Researcher: The target is a Fur family nickel uptake regulator from Actinomycetes, and the binder is a 63-residue minibinder.

Target: MAESSLAEMLRSRGLRLTAQRQLILEAVHELGHATPEQVLNAVREVAAGVNITTIYRTLELFEELGLVTHTHLSHGSPTFHSVGEDQHVHLVCRSCKSVSEMDPVLAEPLITALAEQRGFQVDIGHMALFGTCERCGGKQ

Starting design: SGFKNAAMAKIRTMSPEEGVAYLEYLLFSGLLTPEEKEIIKDLLETYQKYKDGDYEAFYELMQ

In silico complex, binder last:
């Protein structure tokens, strides 16, 4: 089902659904939030010869196709996740580093205001908000 | 090339972990030309070779 849609998207670009491409997409989906190194490690469990450059090129392609997107959840490497029903705004606690998600409809007033006042089109799939979670906010 | 030399000079001031994160940030920033992205990917491959135990290219890079 998802594989059939992926195969069609790739074919429309003159590309083929390879085993490596399918493994990479599955790794992003299964990990939820994955750095390129985490994707590489997961894929290498099945396909030991995969190099990091293949991971980068495939993640670039999938982002161009709208299948994955990245965020910077910390000062380290970007994390990738699947787009679609997983299209969420991430809430990152600076204190305990927990990550949660909020309904993107809650960001609608801000997104609309930025478009109207600044002509700025927010990419909600790359939106992360940093703050202090309820648990950490109860501390002085 | 000037872009490659500038990137190398920058990562030489960083730990390997910081250098990888910096280059990955640039790669996915949306700001690079395709040629610049290939340069960044080549640098990232050198870091991966180092992580895989092949140190020669990385030590030459960091001279």

How does it sit?

Modeller: All structures and outcomes here are unverified predictions, not measurements. The binder's second and third helices form the interface. Its E24, L27, F28, K41 and L44 surround target Y56, while its E38, K51 and D52 form salt bridges with target R57, E37 and R44, respectively. Each mutant is compared with the running best, initially this design.

Researcher: Binder T13, in the first helix, has no steady target contact. Does T to V at position 13 do anything to binding?

Modeller: Yes, it is predicted to weaken it greatly, leaving no reliable pose. The contacts don't explain why.

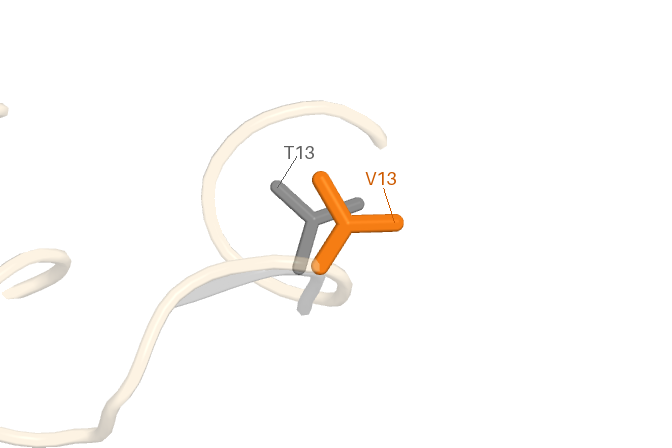
T to V at position 13, overlaid on the earlier pose with no target residue nearby; close-ups show old side chains gray, new ones orange and target residues blue. These views use one predicted model apiece and draw its polar contacts as dashes; a bond that most other predictions lack is treated as absent in the text.

Researcher: Take K to R at position 10, S to E at 15 and D to E at 52. Only D52 has a steady partner, target R44. Is binding left intact?

Modeller: No, predicted binding is badly impaired. No convincing complex forms, and no single replacement can be blamed.

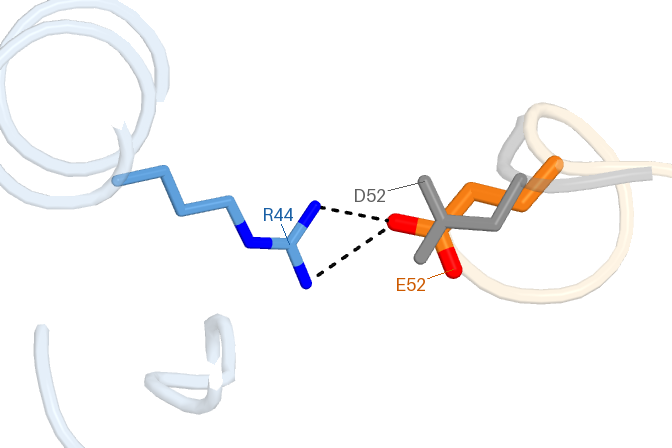
D to E at position 52, with target R44.

Researcher: Binder E24 hydrogen-bonds to target Y56 and S77, K41 pairs with target E60, and L44 touches target Y56. Do E to N at position 24, K to D at 41 and L to I at 44 undermine the running best?

Modeller: Yes, severely, in the prediction. The pose becomes uncertain. Asparagine may be too short for those bonds, and aspartate may repel target E60.

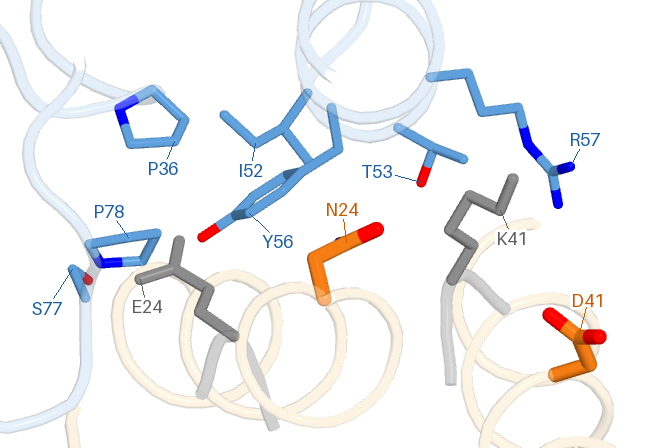
E to N at position 24 and K to D at 41, with target residues including Y56, R57 and S77.

Researcher: Binder Y25 rests against target H72, and D52 pairs with target R44. With Y to R at position 25 and D to E at 52, is binding stronger or weaker?

Modeller: Stronger, as modelled, and both carry forward. The new residues keep the same partners, so the contacts don't explain the gain. Since E52 is tolerated here, the earlier setback probably involved position 10 or 15.

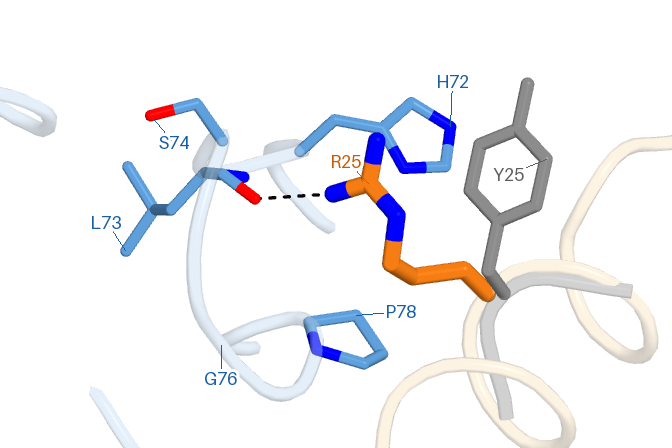
Y to R at position 25, with target H72, L73, S74, G76 and P78.

Researcher: How do E to M at position 24, K to V at 37 and E to D at 38 change affinity? The old residues bond to target Y56 and S77, graze target E60 and pair with target R57, respectively.

Modeller: They are predicted to lower it sharply, with no dependable pose. Methionine cannot replace glutamate's hydrogen bonds, which may contribute.

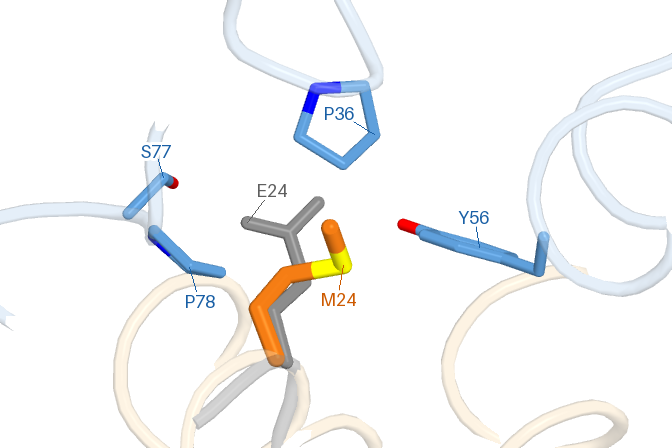
E to M at position 24, overlaid on the earlier pose, with target P36, Y56, S77 and P78.

Researcher: Binder A21 touches target G76, and K37 grazes target E60. Do A to M at position 21 and K to Q at 37 affect binding at all?

Modeller: Yes, computed binding is much weaker, and the placement is unclear. Methionine might crowd the target's loop, but either replacement could be responsible.

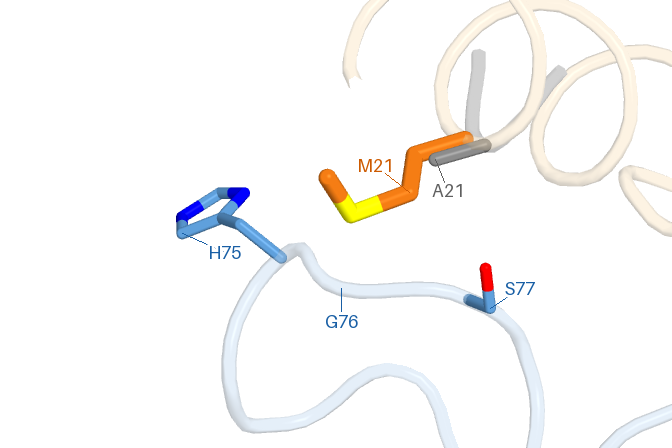
A to M at position 21, with target H75, G76 and S77.

Researcher: Consider A to V at position 21, beside target G76, plus K to D at 49 and E to R at 60, both without steady target contacts. Does binding stay intact?

Modeller: Yes, and it is predicted to improve, so all three are kept. Binder V21 touches target G76 and S77, while D49 and R60 still lack partners. Binder R25 gains a hydrogen bond to the target's S74 backbone, and E45 one to target N51. Valine may fit the loop more snugly, though its share is unknown.

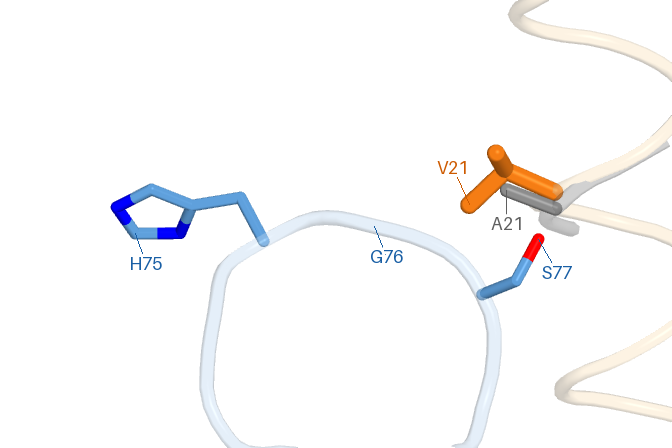
A to V at position 21, with target H75, G76 and S77.

Researcher: Binder V21 touches target G76 and S77, E24 bonds to target Y56 and S77, and K41 pairs with target E60 near target R57. Do V to E at position 21, E to Q at 24 and K to Y at 41 undermine the running best?

Modeller: Yes, predicted binding falls. Binder Q24 keeps both hydrogen bonds and Y41 bonds to target E60, but E21 loses target S77. Binder R25 and F28 also lose backbone hydrogen bonds with target G76 and H70, so a looser hold around the loop may be responsible.

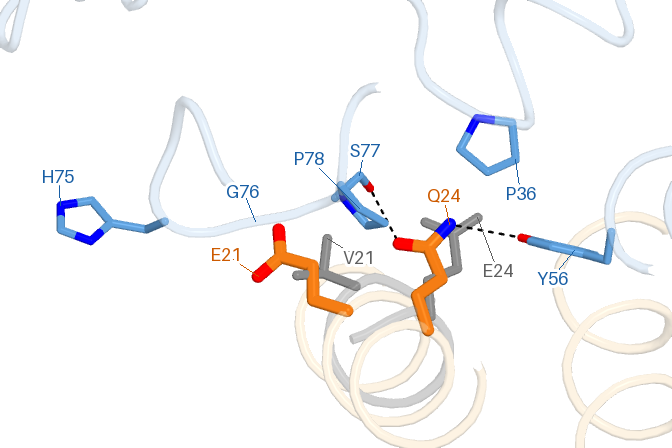
E to Q at position 24 and V to E at 21, with target residues including Y56, G76 and S77.

Researcher: Binder R25 bonds to target H72 and the adjoining loop, while E38 and K41 pair with target R57 and E60. With R to L at position 25, E to S at 38 and K to Q at 41, stronger or weaker?

Modeller: Far weaker, by prediction, with no trustworthy pose. Removing two salt bridges and arginine's hydrogen bonds together probably costs too much.

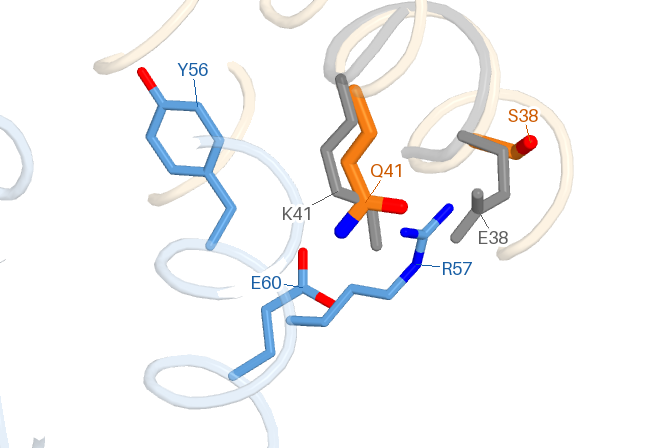
K to Q at position 41 and E to S at 38, overlaid on the earlier pose, with target Y56, R57 and E60.

Researcher: Binder E24 and L27 contact target Y56, and Q48 touches target I52. How do E to P at position 24, L to P at 27 and Q to H at 48 change affinity?

Modeller: Expected affinity drops steeply, and no clear pose emerges. Two prolines probably disrupt the binder's second helix.

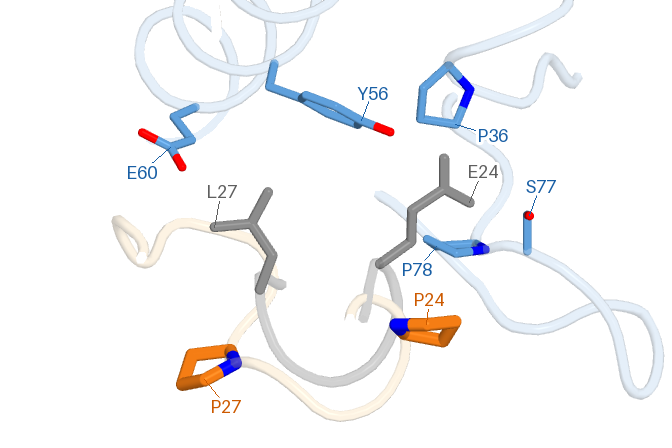
E to P at position 24 and L to P at 27, overlaid on the earlier pose, with target residues including Y56 and S77.

Researcher: Binder K41 pairs with target E60, L44 touches target Y56, and K51 pairs with target E37. Do K to Y at position 41, L to V at 44 and K to H at 51 do anything to binding?

Modeller: Yes, they greatly weaken it in the model. Binder Y41 bonds to target E60 and V44 still touches target Y56, but H51 has no steady partner and E45 loses its bond to target N51. The missing salt bridge to target E37 may matter.

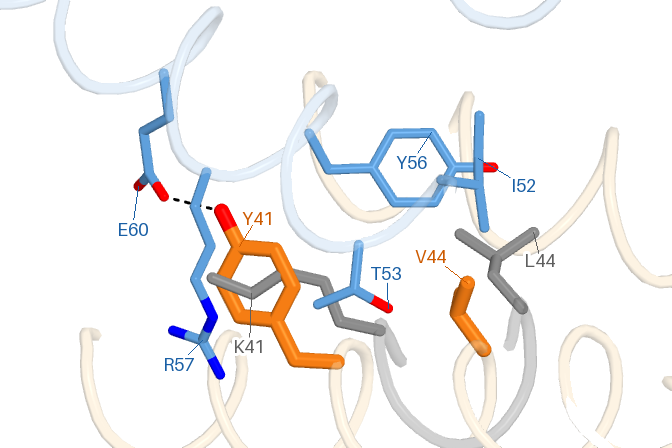
K to Y at position 41 and L to V at 44, with target residues including Y56, R57 and E60.

Researcher: Binder K41 lies against target Y56, R57 and E60. Does K to Y at position 41 alone leave binding intact?

Modeller: Yes, and predicted binding improves, making this the running best. Tyrosine lies against target Y56 and R57 and hydrogen-bonds to target E60, which gains a salt bridge with binder K37. Removing a positive charge beside target R57 plausibly helps, although binder E24 loses target P36 and F28 loses target H70. The earlier Y41 mutants therefore probably suffered from their other replacements.

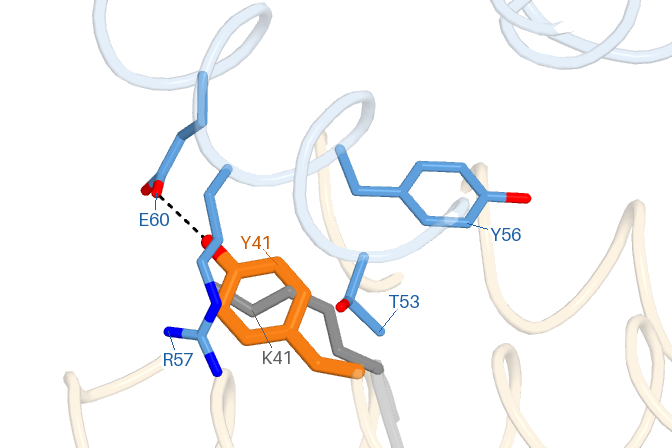
K to Y at position 41, with target T53, Y56, R57 and E60.

Researcher: Binder R25 bonds to the target's loop backbone, while E38 and K51 pair with target R57 and E37. Do R to K at position 25, E to F at 38 and K to Y at 51 undermine the running best?

Modeller: Yes, heavily, as computed, and the pose is unresolved. Aromatic rings cannot preserve those salt bridges, a likely cause.

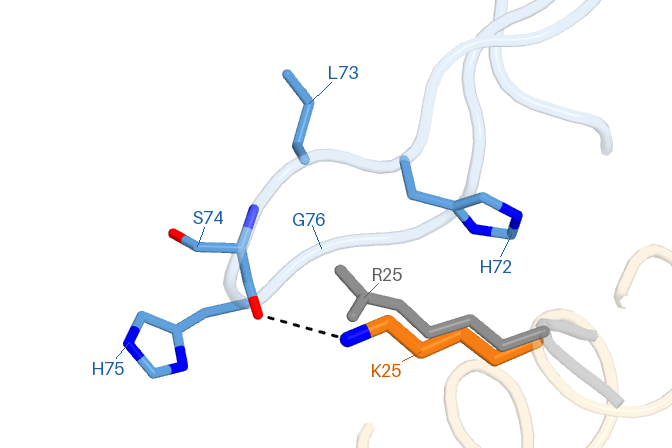
R to K at position 25, with the target's loop from H72 to G76.

Researcher: Binder F28 nestles among target Y56, L59, E60 and F80, E38 pairs with target R57, and L44 touches target Y56. With F to Y at position 28, E to A at 38 and L to V at 44, stronger or weaker?

Modeller: Much weaker, the model predicts, with no settled pose. A hydroxyl may suit that largely hydrophobic pocket poorly, but the lost charge or shorter side chain could also account for it.

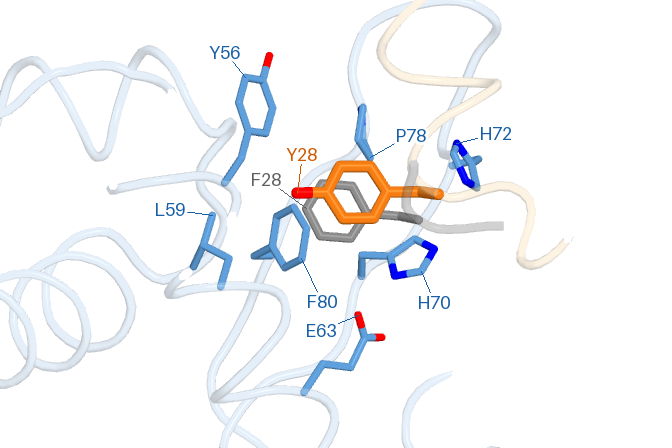
F to Y at position 28, with target residues including Y56, L59 and F80.

Researcher: Binder E52 pairs with target R44. How does E to D at position 52 change affinity?

Modeller: Predicted affinity is about unchanged, and the running best keeps E52. Aspartate makes the same salt bridge, suggesting that R25 supplied the gain when it arrived with E52.

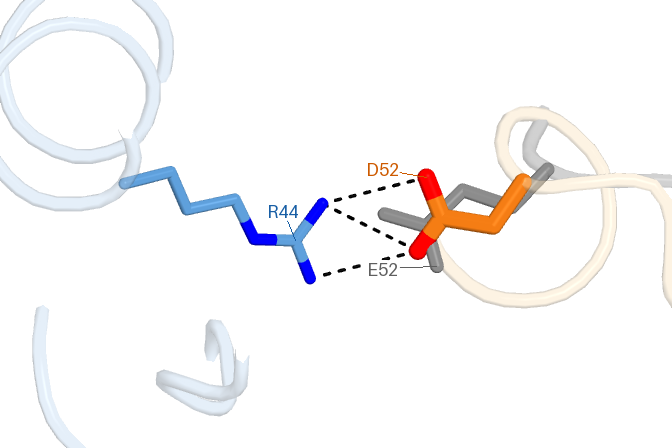
E to D at position 52, with target R44.

Researcher: Binder K37 forms a salt bridge with target E60. Does K to N at position 37 do anything to binding?

Modeller: Yes, it is predicted to weaken it, so K37 stays. Asparagine only brushes target E60, probably lacking the reach and charge to hold it.

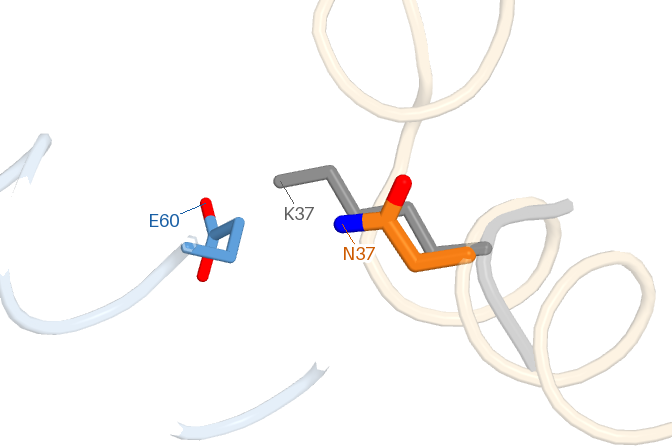
K to N at position 37, with target E60.

Researcher: Which design is best overall?

Modeller: The one carrying V21, R25, Y41, D49, E52 and R60. It has a confidently modelled interface and far better predicted binding than the start.

Final design: SGFKNAAMAKIRTMSPEEGVVYLERLLFSGLLTPEEKEIIYDLLETYQDYKEGDYEAFYRLMQ

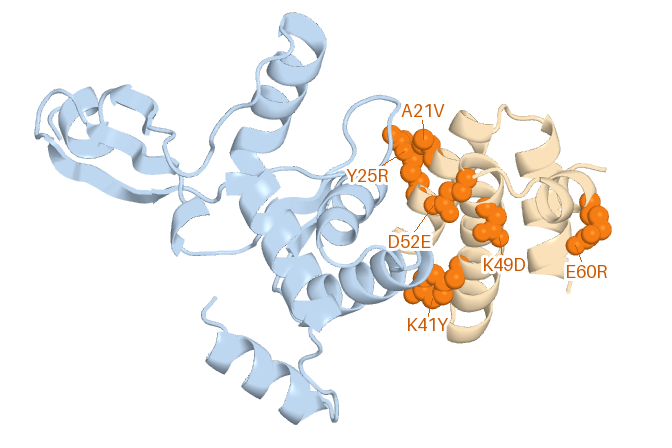
The final complex, with the target pale blue, the binder pale orange and side chains differing from the start as orange spheres.

Researcher: What does this target want from a binder?

Modeller: The predictions favor surrounding target Y56 with hydrophobic binder residues L27, F28 and L44, plus hydrogen-bonding E24. Single replacements give the clearest support to tyrosine at binder position 41, lysine at 37 opposite target E60, and either acid at 52 opposite target R44.

Less directly, they favor compact V21 and hydrogen-bonding R25 against the target's loop, E38 opposite target R57, and K51 opposite target E37. They argue against prolines in the binding helices and against removing those charge pairs, though mostly on evidence from combined replacements. Positions outside the interface also deserve care, as valine at binder position 13 shows.